Engineer: What is the target?

Analyst: Tubulin-specific chaperone A from Tuberaceae, the truffle family, possibly just one domain of it. The site is a largely helical surface, with hydrophobic patches set among charged residues.

Engineer: The target sequence is: MDRIQTSAQLLAELTQYQQAYKALAKRIETKLGRHEEDARGVRYTAEQIAYRAEMLKHVLEPMYGELHGLGAKVEKMEREFRDLEAAEALLSLRGGSQ

The starting binder is a nanobody, numbered sequentially along its chain: DVQLVESGGGLVQPGGSLRLSCAASGRIFGYYSMGWFRQAPGKAREFVVAISPNGRTKDAVSLEGRFTISRDNAKNTVYLQINSLRPEDTAVYYCASQLGYKGPLGRSEGLYFYWGQGTLVTVSS

Structure prediction before any mutation:
């Protein structure tokens, strides 16, 4: 557990998590888009509709779980970044602690 | 890719009301949470309100419930009703989308993947 960070170090970590969030969101979007496209103009029975939904859920559920976890991490780190940035601004009255 | 286009901005008097619209492209609109952010001159962009795919909403506490979001999934459109307008509400208002999931609605702009160009709301007597 590292309790000492600068705002620049935290911003670098935050950026990495934001990029991971965006990449995972894009992967989910691609699967959703394919699912919708595969259904275009197709008439499914009730059983087929249920099967397609269950398969999509099976694939996406862990990805949404990971996305939720990344999202929570990003929000927490944004709060921490703002707090640390404010503290560093106060310390800047000392000439940046050369 | 999802494209978002806001409309409905303009000049209004204090105490007035305004309704903003955000038209979204794409077949998977119903999988997104949608949010509104705003940026006043010289200030950071801030969260206003969001709505999940199934209609759950979250707003910024400091806005005192004056901002109401709604969505029409059949029209791929999100609305922002702004009541009791004040001069401090002057800002560019942005519509943004976040891939929806069952947890709490995200307030961080870093979680919103697609953004509109913004629409200007000016509140002046």
């Amino acid at each position: 557990m590292d309790r000492i960070q600068t705002s620049a170090q935290l911003l670098a970590e935050l950026t990495q998590y934001q990029q991971a969030y965006k990449a995972l969101a894009k992967r989910i979007e691609t699967k959703l888009g394919r699912h919708e496209e595969d259904a275009r103009g197709v008439r499914y029975t009730a059983e087929q509709i249920a099967y397609r939904a269950e398969m999509l859920k099976h694939v996406l559920e862990p990805m949404y779980g990971e996305l939720h976890g990344l999202g929570a991490k990003v929000e927490k780190m944004e709060r921490e970044f703002r707090d640390l940035e404010a503290a560093e601004a106060l310390l800047s009255l000392r000439g940046g602690s050369q | 890719d999802v494209q978002l286009v806001e409309s409905g901005g303009g000049l209004v008097q204090p105490g007035g009301s305004l309704r903003l619209s955000c038209a979204a492209s794409g077949r998977i609109f119903g999988y997104y949470s949608m949010g509104w952010f705003r940026q006043a001159p010289g200030k950071a962009r801030e969260f206003v309100v969001a709505i999940s795919p199934n209609g759950r909403t979250k707003d910024a506490v400091s806005l005192e419930g004056r901002f109401t979001i709604s969505r029409d999934n059949a029209k791929n459109t999100v609305y922002l009703q702004i009541n009791s307008l004040r001069p401090e509400d002057t800002a560019v208002y942005y519509c943004a989308s976040q891939l929806g999931y069952k947890g709490p609605l995200g307030r961080s702009e870093g979680l919103y993947f697609y953004w509109g160009q913004g629409t200007l709301v000016t509140v002046s007597s």

How does it sit?

Analyst: CDR3 makes most of the contacts, helped by CDR1. Every structure and binding effect here is computed, not measured.

Engineer: The first mutant is Leu99Tyr. The binder's Leu99, in CDR3, packs against target Ala25, Ile28, Tyr64 and Leu67. What happens to binding?

Analyst: It likely drops sharply, and no reliable pose emerges. A rigid ring with a polar tip may not fit this hydrophobic patch. Leu99 stays.

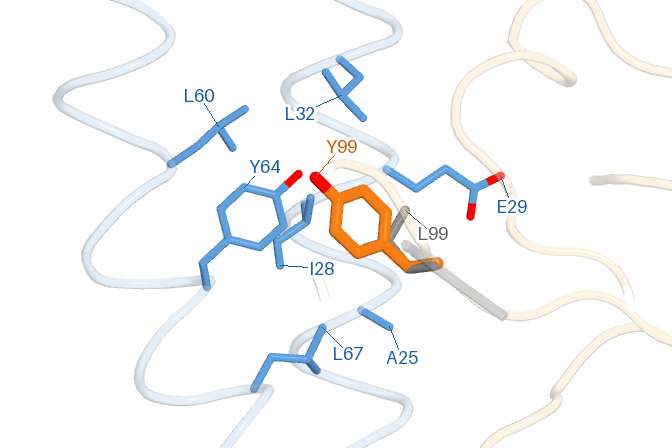
Leu99Tyr near target Ala25, Ile28, Tyr64 and Leu67, with the old side chain gray, the new one orange and target residues blue. Here and below, any dashes link polar atoms that lie close in one sampled model; a bond that most other predictions lack is treated as absent in the text.

Engineer: Tyr101, also in CDR3, rests on target Tyr64. Is Tyr101Phe harmful or helpful?

Analyst: Neither, by prediction. Phenylalanine finds no lasting contact, which suggests the original packing adds little. The change is set aside.

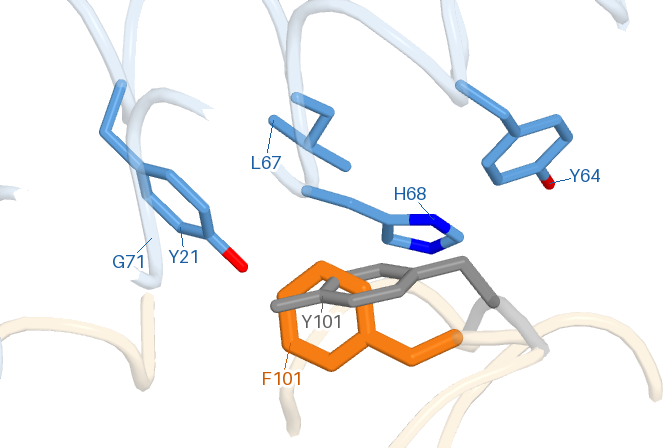
Tyr101Phe near target Tyr64, Leu67 and His68.

Engineer: Tyr101Arg replaces that same ring beside target Tyr64. Is binding preserved?

Analyst: Preserved and improved, in the model. Arg101 packs on target Leu67, hydrogen-bonds to His68 and forms a salt bridge with Glu75. A long, flexible chain may suit this spot better than a ring. This becomes the running best.

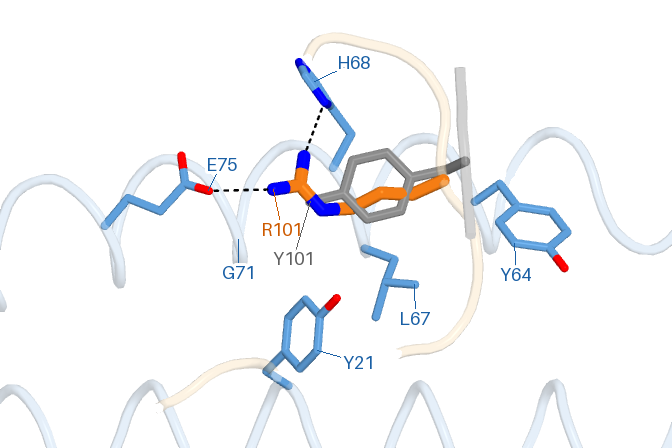
Tyr101Arg with target Leu67, His68 and Glu75.

Engineer: Tyr114 in CDR3 hydrogen-bonds to target Lys26 and Glu29 and lies against the latter. Quick sanity check on Tyr114Trp: gain, loss, or wash?

Analyst: A large predicted loss, with no dependable pose. The bigger indole may be too bulky here, so tyrosine remains.

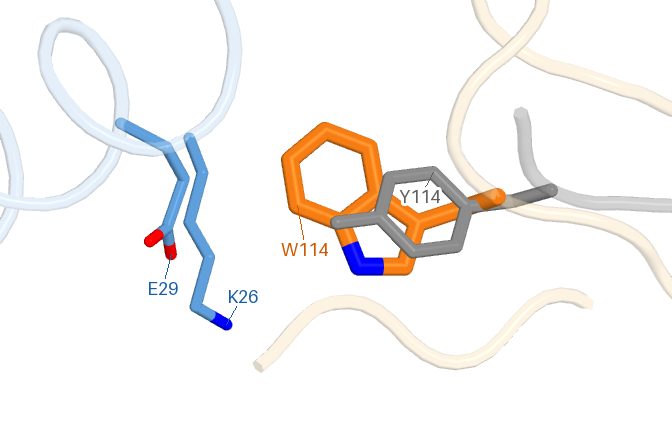
Tyr114Trp beside target Lys26 and Glu29.

Engineer: The binder's Ile28, in CDR1, touches target Glu29 and Leu32. Leu111, in CDR3, sits against Tyr21, Gly71, Val74 and Glu75. Is Ile28Glu/Leu111Met expected to increase affinity?

Analyst: No; a large decrease is expected. The new glutamate only grazes target Glu36, while methionine keeps leucine's contacts except Glu75. Trading hydrophobic packing for a negative charge near target glutamates is a plausible cause, but neither change is tested alone. Both are dropped.

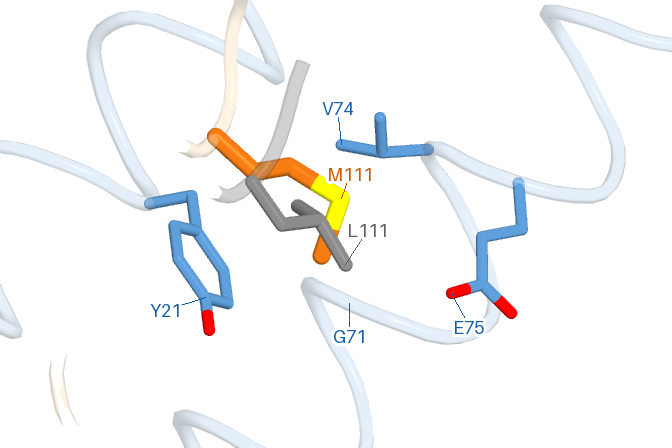
Leu111Met with target Tyr21, Gly71, Val74 and Glu75.

Engineer: Gly106 in CDR3 only brushes target Glu75. What happens to binding with Gly106Tyr?

Analyst: It likely stays put. The ring packs on target Tyr21, Gly71 and Glu75 and hydrogen-bonds to the His68 backbone. However, binder Arg101 loses its salt bridge and Leu99 leaves target Tyr64, so gains and losses may cancel. The running best stands.

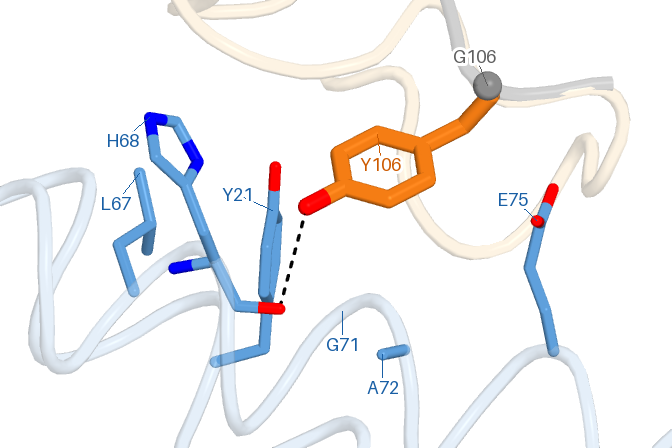
Gly106Tyr with target Tyr21, His68, Gly71 and Glu75.

Engineer: Arg27 in CDR1 sits near a like charge, target Arg40, and Gly100 in CDR3 hardly reaches target Tyr64. Is Arg27Phe/Gly100Ala harmful or helpful?

Analyst: Very harmful, the prediction says. Phe27 just skims target Glu29, and Ala100 stays marginal. Binder Ile28 loses its packing, and framework Asp1 its salt bridge to target Lys26. That side of the interface seems to loosen, though the blame can't be divided. Neither change is kept.

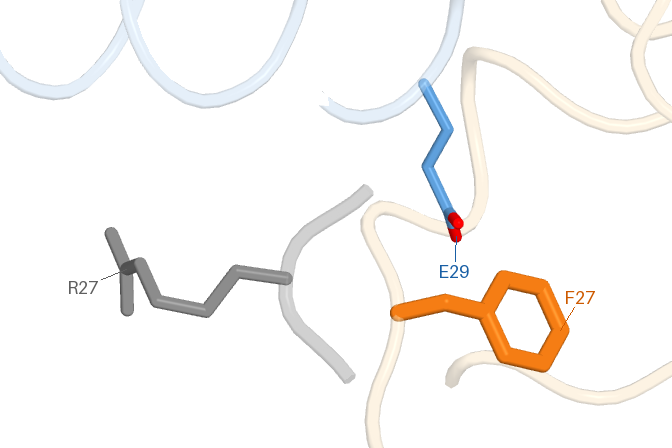
Arg27Phe near target Glu29, with the old binder laid onto the new pose.

Engineer: Gly110 in CDR3 hydrogen-bonds through its backbone to target Glu78. Does Gly110Arg preserve binding?

Analyst: Yes, and it is predicted to improve. Arg110 packs on target Leu14, Gln18 and Val74, hydrogen-bonds to Gln18 and forms a salt bridge with Glu78. Its long stem probably covers surface that glycine leaves bare, while its tip meets an opposite charge. It joins Arg101 in the running best.

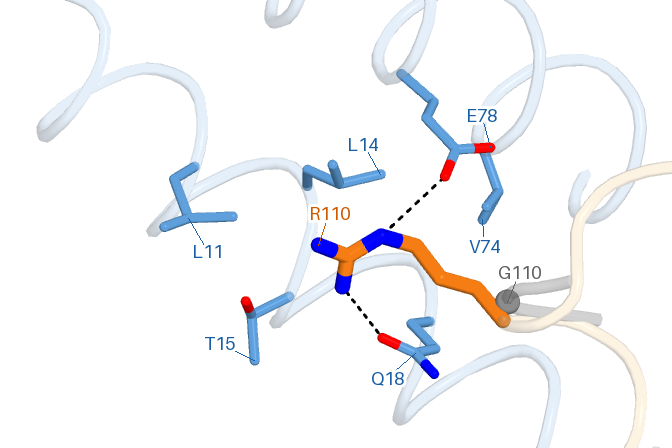
Gly110Arg with target Leu14, Gln18, Val74 and Glu78.

Engineer: Binder Leu99 now touches target Ala25, Ile28 and Tyr64, and Tyr114 still bonds to Lys26 and Glu29. Leu99Ile/Tyr114Gly: gain, loss, or wash?

Analyst: A computed wash. Ile99 keeps target Ala25 and Ile28, swapping Tyr64 for Glu29 and Leu32, while Gly114 has no stable contact. Position 99 seems to accept another aliphatic residue, and Tyr114's hydrogen bonds look dispensable, unless one change compensates for the other. The pair isn't adopted.

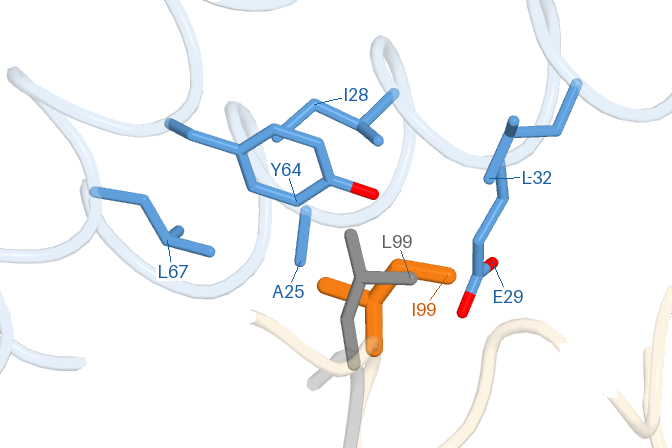
Leu99Ile with target Ala25, Ile28, Glu29 and Leu32.

Engineer: In the running best, Arg101 now just packs on target Leu67. Is Arg101Met expected to increase affinity?

Analyst: No; little change is expected. Methionine settles against target Tyr64 and His68. Since an uncharged chain does about as well, length and flexibility may matter more here than charge. Arg101 stays.

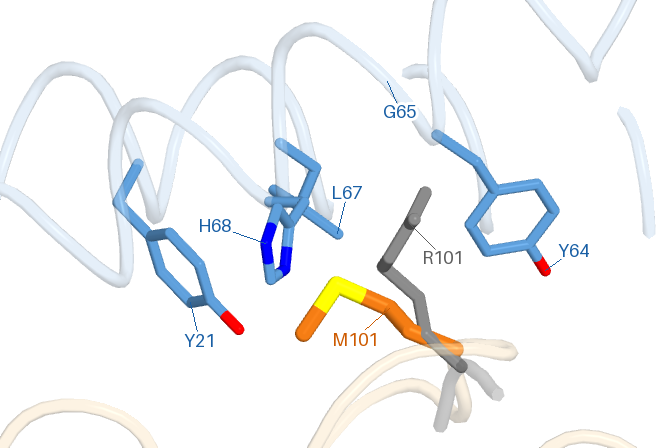
Arg101Met with target Tyr64, Leu67 and His68.

Engineer: Gly100Ser changes the binder glycine at the edge of target Tyr64. What happens to binding?

Analyst: It likely holds steady. Serine scarcely meets Tyr64 either, so a small side chain seems tolerated without adding anything. Glycine is retained.

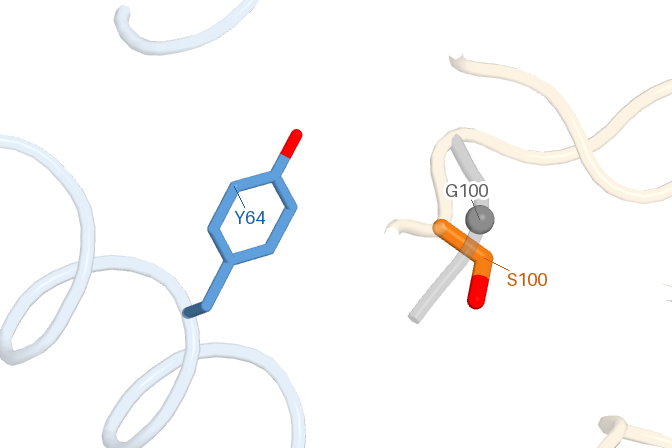
Gly100Ser beside target Tyr64.

Engineer: Arg107 in CDR3 only grazes target Glu75, while Arg110 engages Leu14, Gln18, Val74 and Glu78. Is Arg107Pro/Arg110Val harmful or helpful?

Analyst: Severely harmful, as modelled, and the pose shifts. Val110 packs on target Gln18, Tyr21 and Lys22, without arginine's hydrogen bonds or salt bridge. Pro107 remains peripheral. Losing Arg110 could explain the drop, but proline may also distort the loop. Both arginines stay.

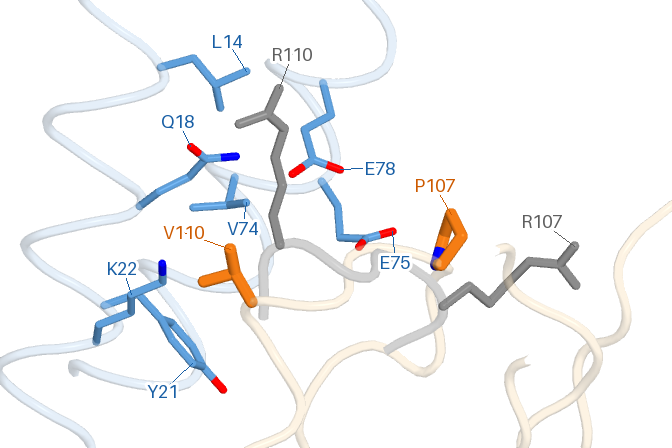
Arg107Pro/Arg110Val near target Gln18, Tyr21, Lys22, Glu75 and Glu78.

Engineer: Back to binder Gly106 and its faint contact with target Glu75. Is binding preserved with Gly106Arg?

Analyst: Yes, essentially preserved, by prediction. Arg106 hydrogen-bonds to target His68, packs on Gly71, Ala72 and Glu75, and forms a salt bridge with Glu75. As with tyrosine here, binder Leu99 loses target Tyr64, which may offset the gains. The running best is unchanged.

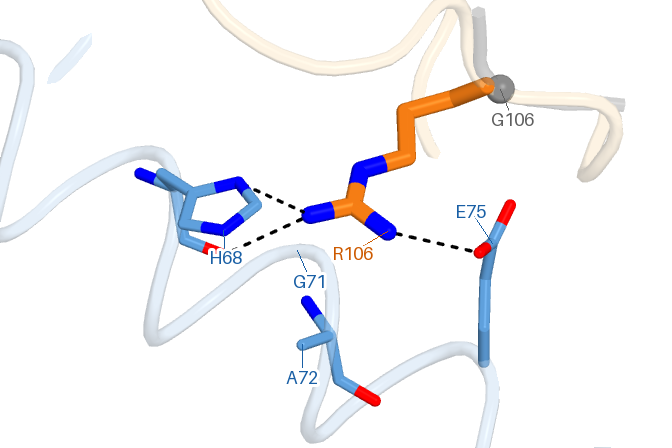
Gly106Arg with target His68, Gly71, Ala72 and Glu75.

Engineer: Gly106Arg/Phe113Leu replaces that glycine along with Phe113, a CDR3 residue lying on target Tyr21 and Lys22. Gain, loss, or wash?

Analyst: A predicted gain. Arg106 again bridges to target Glu75, and Leu113 packs on Ala25. As Gly106Arg alone is neutral, the leucine appears to tip the balance, though it may need the arginine. Perhaps the smaller side chain lets the loop seat better. Both enter the running best.

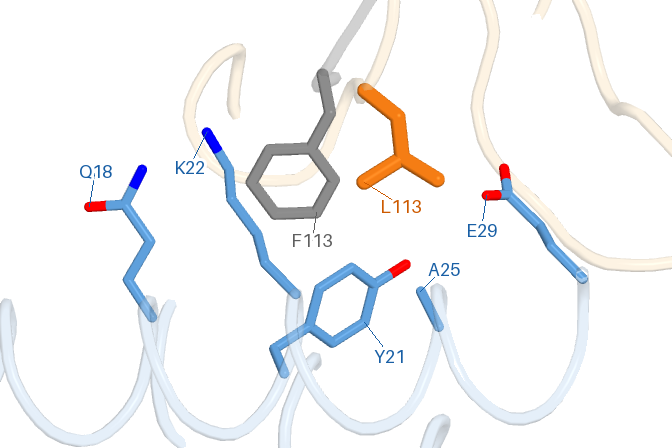
Phe113Leu near target Tyr21, Lys22 and Ala25.

Engineer: Leu113Tyr replaces that leucine on target Ala25. Is it expected to increase affinity?

Analyst: No; a decrease is expected. Tyr113 touches target Lys22 as well as Ala25, so the extra contact doesn't pay. Together with the phenylalanine result, this suggests a ring fits less well here. Leu113 stays.

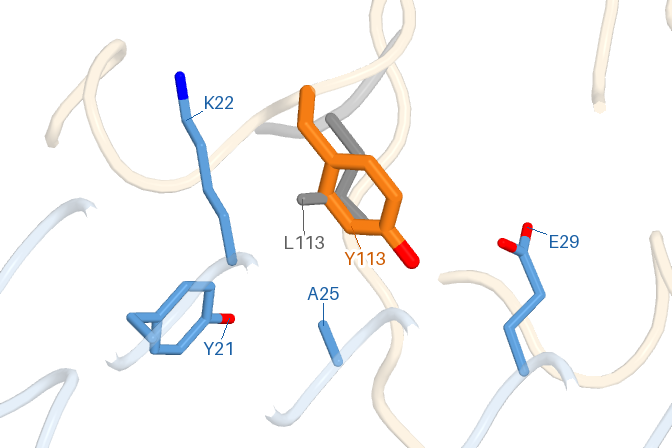
Leu113Tyr with target Lys22 and Ala25.

Engineer: Gly103 in CDR3 lightly touches target His68. What happens to binding with Gly103Pro?

Analyst: It likely stays about level. Proline is equally distant, and the loop seems to tolerate its stiffness. The change isn't carried forward.

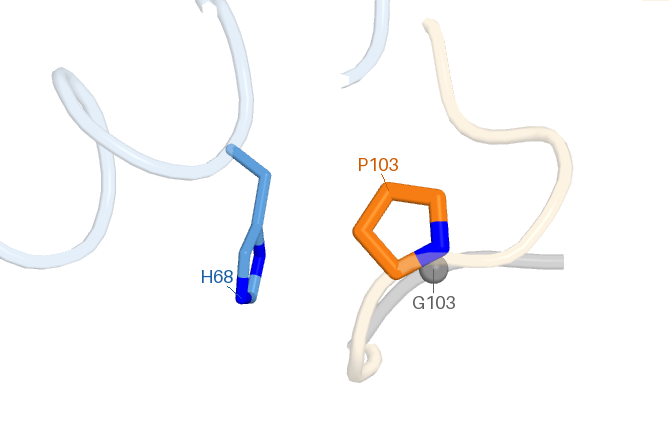
Gly103Pro beside target His68.

Engineer: Binder Arg107 now has a backbone hydrogen bond to target Glu75. Is Arg107Asn harmful or helpful?

Analyst: Neither, according to the model. Asn107 makes only slight contact with Glu75, suggesting that neither that bond nor the charge is essential. Arg107 remains.

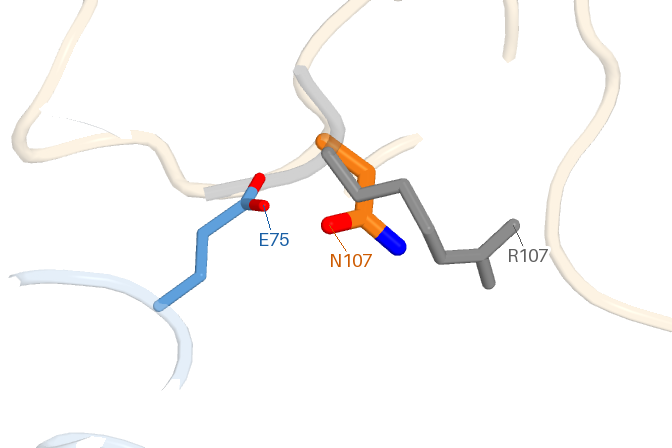
Arg107Asn beside target Glu75.

Engineer: Which design is best overall?

Analyst: The one carrying Tyr101Arg/Gly106Arg/Gly110Arg/Phe113Leu. It is predicted to bind far better than the starting nanobody, with a confidently modelled interface.

Its sequence is: DVQLVESGGGLVQPGGSLRLSCAASGRIFGYYSMGWFRQAPGKAREFVVAISPNGRTKDAVSLEGRFTISRDNAKNTVYLQINSLRPEDTAVYYCASQLGRKGPLRRSERLYLYWGQGTLVTVSS

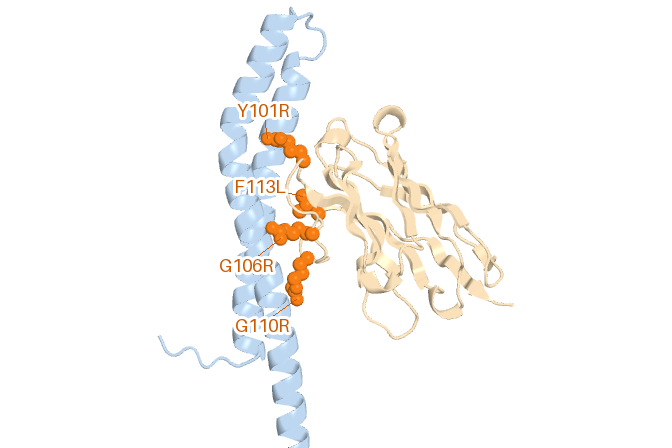
The final complex, with the target pale blue, the binder pale orange and side chains that differ from the start as orange spheres.

Engineer: So what does this target want from a binder?

Analyst: The predictions favor a CDR3 that combines aliphatic packing with arginines aimed at the target's glutamates. The clearest case is binder Arg110, which lies across target Leu14, Gln18 and Val74 and pairs with Glu78. Arg106 pairs with Glu75, but shows a benefit only alongside Leu113.

They also favor leucine, or possibly isoleucine, at binder position 99 against target Ala25 and Ile28, and leucine at 113 against Ala25. Binder Leu111 covers target Tyr21 and Val74, while CDR1's Ile28 and Tyr31 cover Leu32, and its Tyr32 bonds to Glu29. Position 101 seems to prefer a long, flexible chain, although Arg101 has no steady contact in the final model. Positions 100, 103 and 107 each tolerate a substitution.

Avoid tyrosine at binder positions 99 and 113, and tryptophan at 114. Be wary of an acid at 28 or of replacing Arg27 or Arg110, though those warnings come from paired changes. On this surface, added contacts alone don't guarantee better predicted binding.